# Reading an antibody interface with ribosomal protein bS6

The target is the small ribosomal subunit protein bS6 from Clostridia: MNKYESVIIVNPNIDEAGLKALEEKFTGLINENGKVESVENMGKKRLAYEIKKFKEGTYMLFNFEANPDSIKELERVYRITDDVIKFIVVRKED

The starting binder is an antibody Fv with a heavy and a light chain: VH: QVQLVQSGAEVKKPGSSVKVSCKASGYTLSSYFIHWVRQAPGQGLEWMGIINARNDFTYYNQRFKGRVTITADESTSTAYMELSSLRSEDTAVYYCARSLSITSPFDYWGQGTLVTVSS VL: DIVMTQTPLSLSVTPGQPASISCRSSQSVEDKSGKNYLHWYLQKPGQSPQLLIYKASNRASGVPDRFSGSGSGTDFTLKISRVEAEDVGVYYCMQSMKAQATFGQGTKLEIK

Folding the sequences together gives this model.
């Protein structure tokens, strides 16, 4: 297993219940082939530039371990989730 | 050799803006994050924000209330920090610093840029 | 925000004597795997900060073994076994557990 971090930027108009549902969905997905170490709701923030007509977004940081083979599936699910407007996944190396 | 080289010192009037540059060499800019940190005279370090140039991910310290804009130009290997609506308390040395990930330590720092805000 | 509190804020040490600096965080900076996102920097007079210790106890490249870090959770310590003249400066702890990094207020080390 390798260490990763991921940030998603979520539709700022989603309510708290919807945001919690996304957190649970992605935590569950990661835990299928890994282990979530921490999740931070970074809050709603102004974007550096407009993304899909949004000037703000809600940021979430996942710190986790996962099988490298599962990262493509995580990225695919992020890409098809309408409320995720942008994401990154970074492998942590020594 | 990894280096972060910043633009020169600036003197600014209250209400204006400043844009500090940070040129990276010895590595690929988009493979790492760049942080901006400031230090007022005789004071400690204050984190301002972060960018990853590959995907334009940015995140800012809320204390600046949208006065900070961090950008990067991969083609010139240069990151920028712009601080608007300057006040005298923004007088500080501004540093750029590199990290592998959002939660990683800052392994290389620029030499610092003194910005003096005076009327 | 995670508040980082350093003690002492200054210390004056006779060369060859040990020094110890404490850093306390307002919330845990330890993840579920036991990794501590706590780092130490030294800012020598007139210079930029430089990484000294990362993840609580790992020395950065080129850092002498007289520097050591310890602690977990909310309580961390930097120790210098024998202070040398080149160690003068301000020592900062920093947490990177949250996306917004925060620093302690700094500990100035001087030679007596």
């Amino acid at each position: 297993m390798n260490k990763y971090e991921s940030v998603i930027i979520v539709n700022p108009n989603i309510d708290e219940a919807g945001l919690k549902a996304l957190e649970e969905k992605f935590t569950g997905l990661i835990n299928e082939n890994g282990k979530v170490e921490s999740v931070e709701n970074m809050g709603k923030k102004r974007l550096a530039y407009e993304i899909k007509k949004f000037k703000e977004g809600t940021y979430m940081l996942f710190n986790f371990e996962a099988n490298p083979d599962s990262i493509k599936e995580l990225e695919r699910v992020y890409r098809i989730t309408d409320d995720v407007i942008k994401f990154i996944v970074v492998r942590k190396e020594d | 050799q990894v280096q972060l080289v910043q633009s020169g010192a600036e003197v600014k009037k209250p209400g204006s803006s400043v844009k500090v540059s940070c040129k990276a060499s010895g590595y690929t800019l988009s493979s790492y994050f760049i942080h901006w940190v400031r230090q007022a005279p005789g004071q400690g370090l204050e984190w301002m924000g972060i960018i990853n140039a590959r995907n334009d991910f940015t995140y800012y310290n809320q204390r600046f209330k949208g006065r900070v804009t961090i950008t990067a130009d991969e083609s010139t290997s240069t990151a920028y920090m712009e601080l608007s609506s300057l006040r005298s308390e923004d007088t500080a040395v501004y540093y750029c610093a590199r990290s592998l990930s959002i939660t990683s330590p800052f392994d290389y720092w620029g030499q610092g840029t003194l910005v003096t805000v005076s009327s | 925000d995670i508040v980082m509190t350093q003690t002492p804020l200054s210390l004056s040490v006779t060369p060859g004597q040990p020094a110890s600096i404490s850093c306390r965080s307002s919330q845990s900076v330890e993840d579920k795997s036991g990794k501590n996102y706590l780092h130490w920097y030294l800012q020598k007079p007139g210079q930029s900060p430089q990484l000294l210790i990362y993840k609580a106890s790992n020395r950065a490249s080129g850092v002498p073994d007289r520097f050591s870090g310890s602690g977990s959770g909310t309580d961390f310590t930097l120790k210098i076994s024998r202070v040398e003249a080149e160690d003068v400066g301000v020592y900062y702890c920093m947490q990177s557990m949250k996306a917004q990094a925060t620093f302690g207020q700094g500990t100035k080390l001087e030679i007596k």

Residues are numbered sequentially along each chain, not by an antibody scheme. Every structure and outcome here is a computed prediction, and none has been measured.

The site lies mostly on the target's strands, where hydrophobic V7, M42, L61, I88 and V90 mix with acidic E5, E37 and E40 and basic K3, K86 and K92. Heavy CDR-H2 spans target M42, Y59 and I88, while CDR-H3 hydrogen-bonds to target E5. The light chain meets target K3, E37, E40 and N63. Each candidate is built on the working design, meaning the best so far, and compared with it.

## CDR-L3 and CDR-H2 on the target's strands

Would ordering light M97F give you a better binder than you have now? Yes, a better one is predicted. In CDR-L3, the methionine only grazes target S38 and E40, whereas phenylalanine rests against S38. A rigid ring may fill this space more steadily than a flexible chain does. The swap joins the working design.

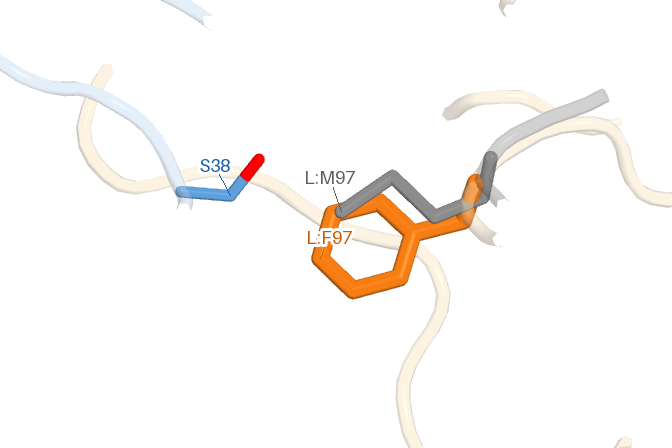
Light M97F beside target S38, with the old side chain in gray, the new one in orange and the target in blue. Here and below, any dashes link polar atoms that lie close in one sampled model; only those that persist from model to model count as bonds in the text.

Would heavy Y59F be a step backward? No, in the model it is more like standing still. This CDR-H2 tyrosine lies against target M42 and K45 and hydrogen-bonds to the M42 backbone. Phenylalanine gives up the bond but keeps the packing, which suggests that the ring matters more than its hydroxyl. The working design keeps tyrosine.

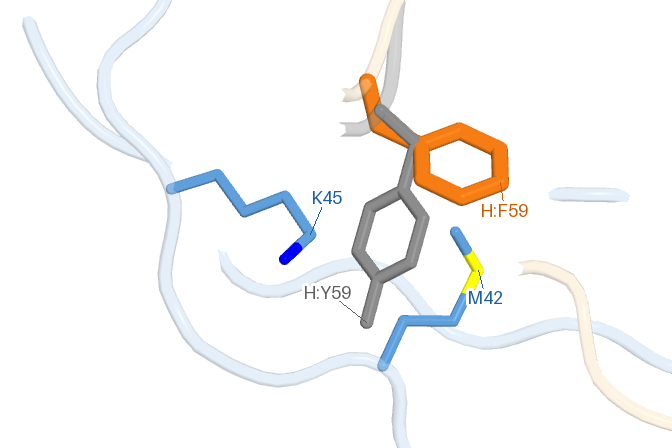
Heavy Y59F with target M42 and K45.

After heavy Y59W/light D31N, how well does the antibody bind? Less well than before, by prediction. Tryptophan leaves target M42 and K45 for target Y59. In CDR-L1, asparagine removes a negative charge near target E37, but loses the packing there and only brushes target S38.

New contacts form with target A48, I88 and V89, while heavy I102 parts from target L61, and hydrogen bonds break between heavy T103 and target K92 and between light K32 and target E37. The larger ring may be shifting the whole interface, though neither swap can be blamed alone.

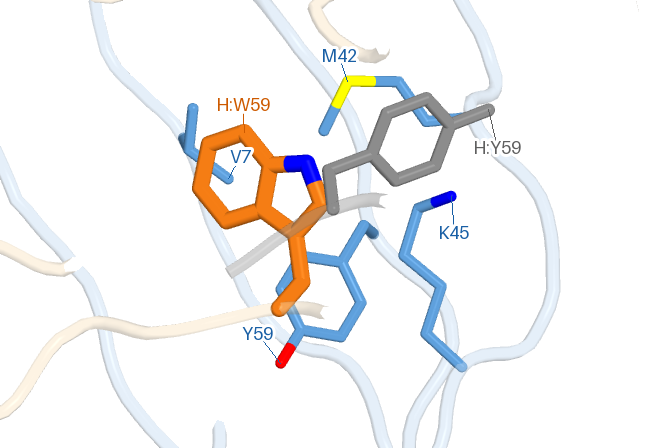
Heavy Y59W among target V7, M42, K45 and Y59.

Is heavy N55S/Y59A worth synthesizing if your goal is tighter binding? No, it is predicted to bind far worse. In the working design, heavy N55 touches target I88 and makes a backbone hydrogen bond to target K86, while heavy Y59 covers target M42 and K45. The candidate cannot be placed reliably on the target, so its contacts are unknown. Shrinking both side chains plausibly takes too much packing from CDR-H2.

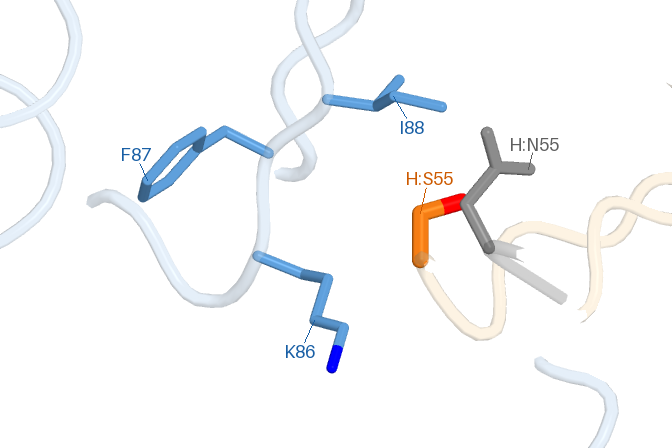
Heavy N55S with target K86, F87 and I88.

## The polar patches at target E37 and E5

Is light S33D a stronger binder than the working design? No, it is computed to be weaker. This CDR-L1 serine hydrogen-bonds to target E37 through both backbone and side chain. Aspartate keeps the backbone bond and gains salt bridges to target K3 and K35, but sits close to acidic target E37 and E65. Light K32 also loses its backbone bond to target E37, and light Y37 its bond to target N63. Repulsion and a disturbed loop may outweigh the salt bridges.

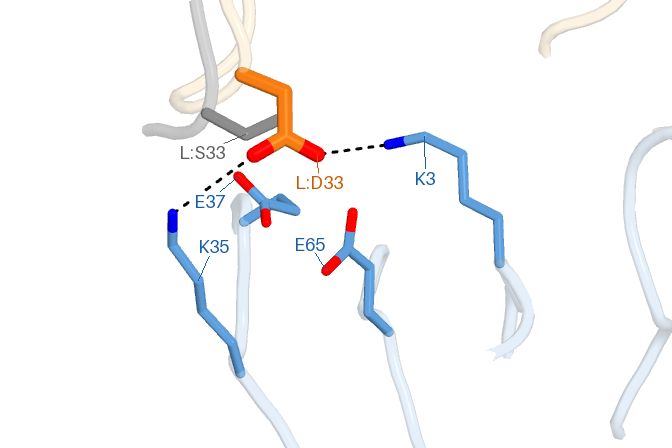
Light S33D among target K3, K35, E37 and E65.

Would ordering heavy T103S get you a better binder? No, the prediction is a worse one. Serine keeps this CDR-H3 threonine's hydrogen bonds to target E5 and K92, so the local contacts do not explain the drop. Light Y37 does lose its bond to target N63, and perhaps threonine's methyl group helps hold the neighboring loops in place.

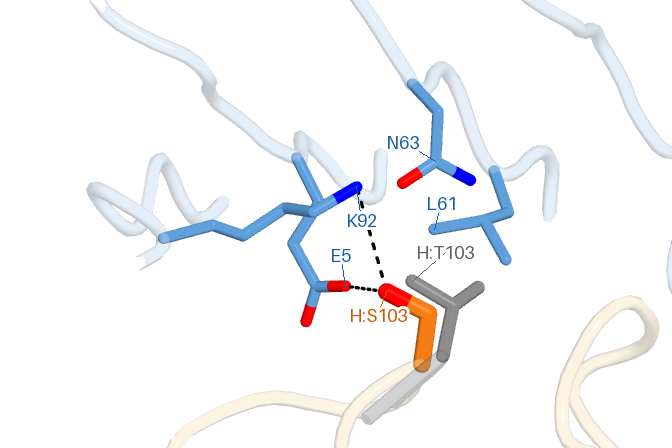
Heavy T103S with target E5, L61, N63 and K92.

## CDR-H2 beside target I88

Would heavy N55L set the binder back? No, it is a large predicted step forward. Like asparagine, leucine lies against target I88 and makes a backbone hydrogen bond to target K86. Its neighbor, heavy D56, now adds a backbone bond to that same lysine.

The contacts change little, but their chemistry changes. Holding an amide against isoleucine can cost it hydrogen bonds to water, whereas burying leucine there is favorable, and this probably contributes to the gain. The working design now carries heavy N55L and light M97F.

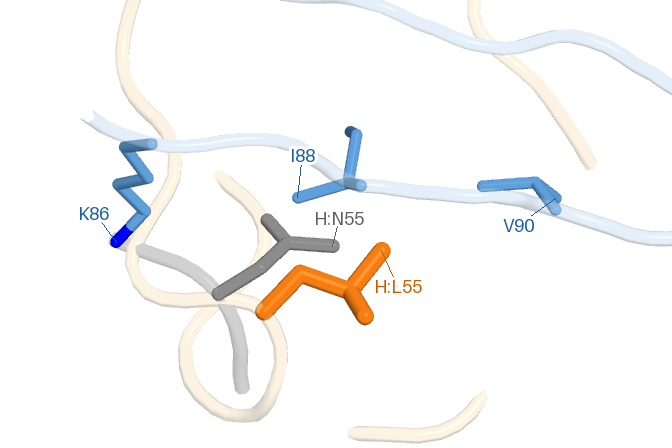
Heavy N55L beside target K86, I88 and V90.

## CDR-L1 and CDR-H3 among the target's charges

With light S33N, how well does the antibody bind? It is expected to bind less well than before. In the current structure, serine makes just a backbone hydrogen bond to target E37. Asparagine presses against E37 and hydrogen-bonds to target K35, E37 and E65, so the contacts alone would mislead you. Since aspartate also fares worse here, the position may prefer a smaller side chain.

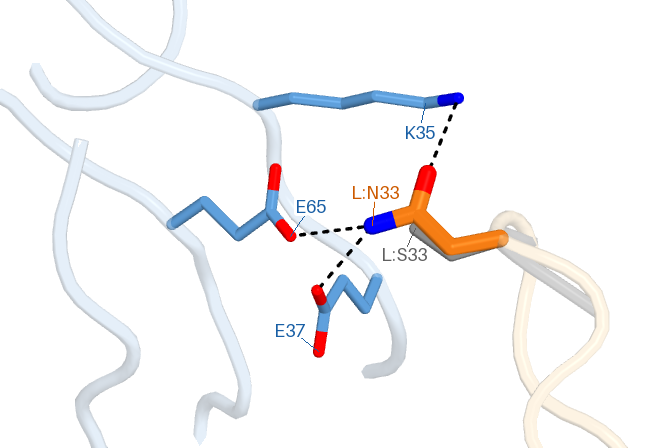
Light S33N with target K35, E37 and E65.

If you want tighter binding, is heavy S101D worth making? No, its modelled binding is far worse. The CDR-H3 serine hydrogen-bonds to target E5. Aspartate still touches E5 and also reaches target K92, but the bond is gone. Replacing a hydrogen-bond donor with a negative charge right beside a glutamate is the likely cost.

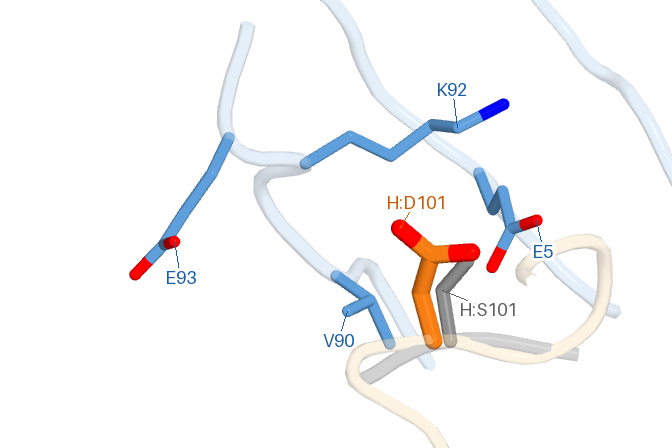
Heavy S101D among target E5, V90, K92 and E93.

Does heavy S30G/light K35T bind more strongly than the working design? Yes, more strongly according to the model. Heavy position 30, in CDR-H1, has no lasting contact with the target as either residue. Light K35 lies against target K3, putting like charges together, and the short, neutral threonine hardly reaches it. Light S33 also settles against target E37.

Relief of repulsion is a reasonable explanation, but neither swap is tested alone, and glycine could act through the shape of its loop. Both are carried forward.

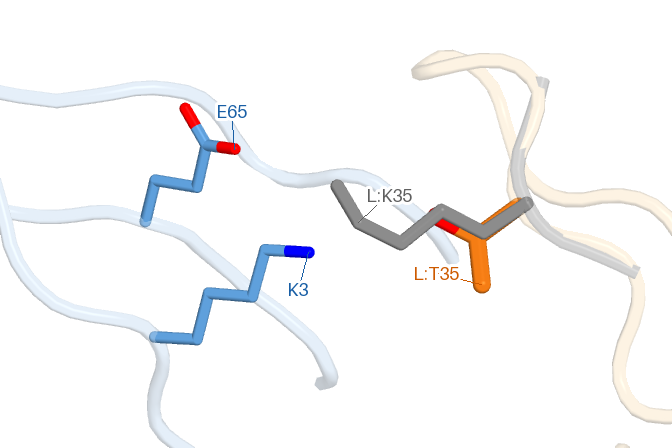
Light K35T with target K3 and E65.

## Packing across the strands and the loop at target Y49

Would an order for heavy I102L bring you a better binder? No, a worse one is expected. Both residues make a backbone hydrogen bond to target E5 and rest against it, but isoleucine also touches target L61, while leucine touches target V7 instead. They are the same size, so the branching pattern appears to decide the fit at this CDR-H3 position.

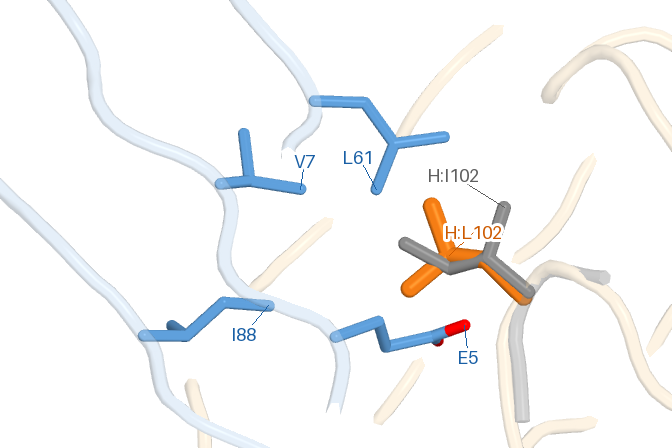
Heavy I102L among target E5, V7, L61 and I88.

Would heavy D56W/light A99V be a step backward? Yes, predicted binding worsens greatly. Heavy D56, in CDR-H2, hydrogen-bonds to target Y49 and holds target K86 by a salt bridge and a backbone bond. Tryptophan lies against target Y49, I51 and K86 with none of those polar links. In CDR-L3, valine keeps alanine's backbone bond to target E40 and its contact with target M42.

Elsewhere, heavy T103 and light S33 gain hydrogen bonds, but light D31 and Y37 lose theirs to target N63, and light F97 leaves target S38. The loss could come from the missing aspartate, from added bulk at either site, or from both.

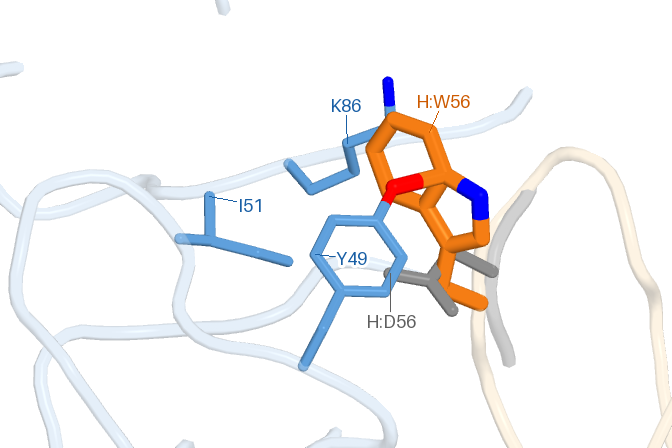
Heavy D56W with target Y49, I51 and K86, the old binder laid onto the new pose.

After heavy T58N/I102D, how well does the design bind? Far less well, the model predicts. Heavy T58, in CDR-H2, only skims target A48 and Y59, while heavy I102 sits against target E5 and L61. No dependable bound structure emerges for the pair. An aspartate between a glutamate and a leucine would plausibly be repelled and lose hydrophobic packing, though heavy T58N may contribute too.

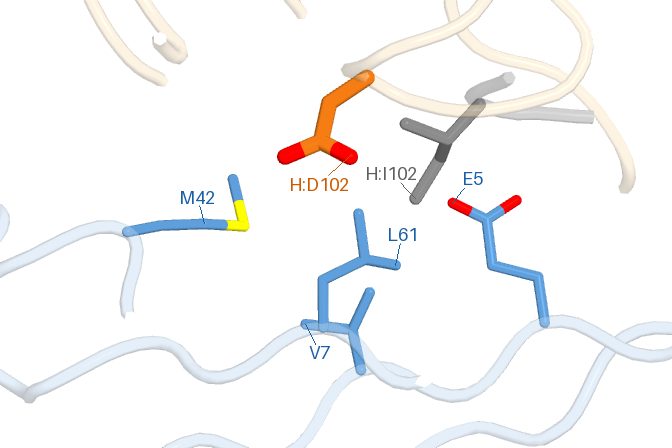
Heavy I102D with target E5, V7, M42 and L61.

Is heavy Y59S worth synthesizing for a tighter grip? No, it is predicted to bind worse. Tyrosine covers target M42, K45 and Y59, whereas serine scarcely reaches M42 and K45 and loses the bond to the M42 backbone. Some hydrogen bonds appear elsewhere, but the salt bridge from heavy D56 to target K86 goes, as do the light chain's bonds to target N63. Set beside the tolerated phenylalanine, this points again to the value of the ring.

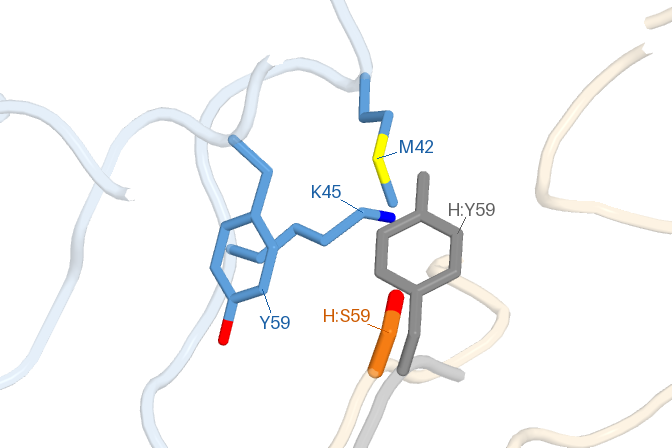
Heavy Y59S with target M42, K45 and Y59.

Is heavy I102V stronger than the working design? No, its computed binding is weaker. Valine keeps the contacts with target E5 but, one carbon shorter, misses target L61. Light D31 and Y37 lose their bonds to target N63, and light S33 its packing against target E37. Leucine and valine both give up target L61, which suggests that reaching it is part of isoleucine's advantage.

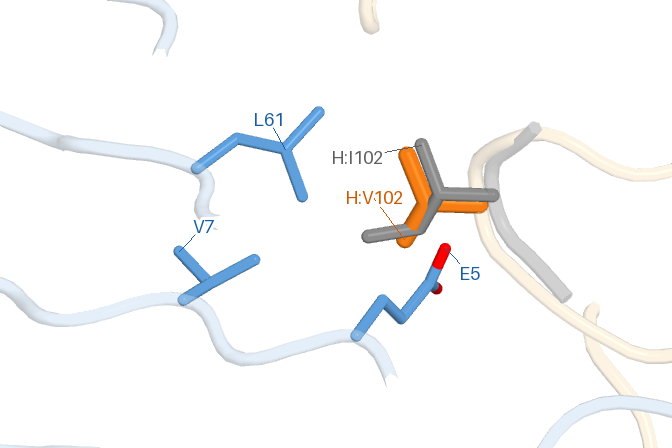
Heavy I102V with target E5, V7 and L61.

## Around target N63, V90 and K92

Would ordering light Y37F give you a better binder? No, the model rates it about equivalent. This CDR-L1 tyrosine hydrogen-bonds to target N63 and K92, and phenylalanine makes only glancing contact with them. Those bonds seem to add little, so be wary of blaming earlier setbacks on the lost link from light Y37 to target N63. The tyrosine stays.

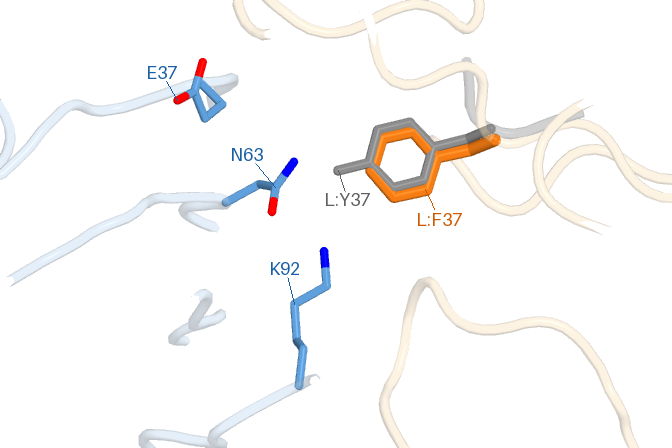
Light Y37F with target E37, N63 and K92.

Would heavy F33W/S101K move the binder backward? Yes, predicted binding falls sharply. Heavy F33, in CDR-H1, rests on target V90, and heavy S101 hydrogen-bonds to target E5. You might expect lysine to pair with that glutamate, but the candidate has no trustworthy placement in which to check. Both swaps add bulk and may crowd the interface, and their effects cannot be separated.

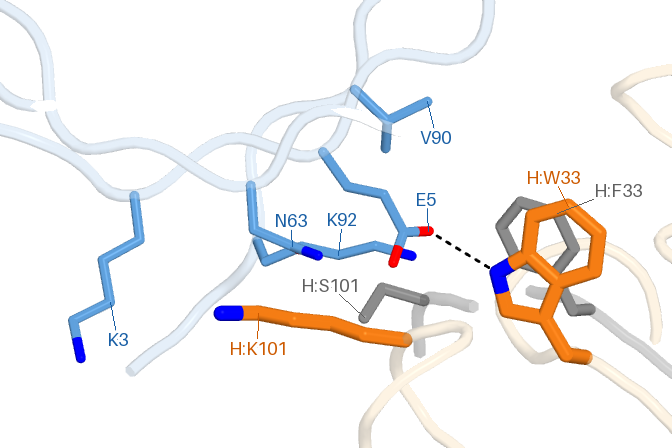
Heavy S101K and F33W with target K3, E5, N63, V90 and K92.

## The interface as a whole

The best design combines heavy S30G/N55L with light K35T/M97F and is predicted to bind far better than the start: VH: QVQLVQSGAEVKKPGSSVKVSCKASGYTLGSYFIHWVRQAPGQGLEWMGIINARLDFTYYNQRFKGRVTITADESTSTAYMELSSLRSEDTAVYYCARSLSITSPFDYWGQGTLVTVSS VL: DIVMTQTPLSLSVTPGQPASISCRSSQSVEDKSGTNYLHWYLQKPGQSPQLLIYKASNRASGVPDRFSGSGSGTDFTLKISRVEAEDVGVYYCMQSFKAQATFGQGTKLEIK

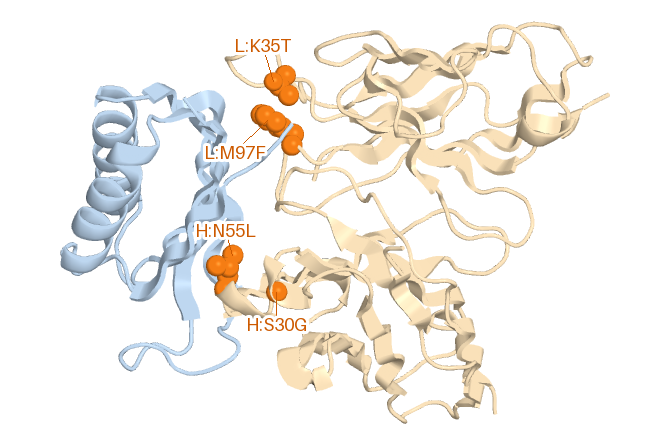
The final complex, with the target in pale blue, the binder in pale orange and side chains that differ from the start as orange spheres.

Against this target, the predictions favor closely fitted nonpolar side chains on the strands: leucine at heavy 55 against target I88, isoleucine at heavy 102 reaching target L61, and phenylalanine at light 97 over target S38. Heavy 59 does best with tyrosine or phenylalanine across target M42 and K45. Its hydroxyl looks dispensable, as does that of light Y37.

Around target E5, they favor serine at heavy 101 and threonine at heavy 103, and beside target E37 a small serine at light 33. Paired swaps give less certain support for aspartate at heavy 56 near target Y49 and K86, and for a short, neutral residue at light 35 near target K3.

They argue against adding acids beside target E5 or E37, against trimming or reshaping the side chains that already fit and, more tentatively, against tryptophan at heavy 33, 56 or 59. Matching shape and chemistry appears to count for more here than adding hydrogen bonds.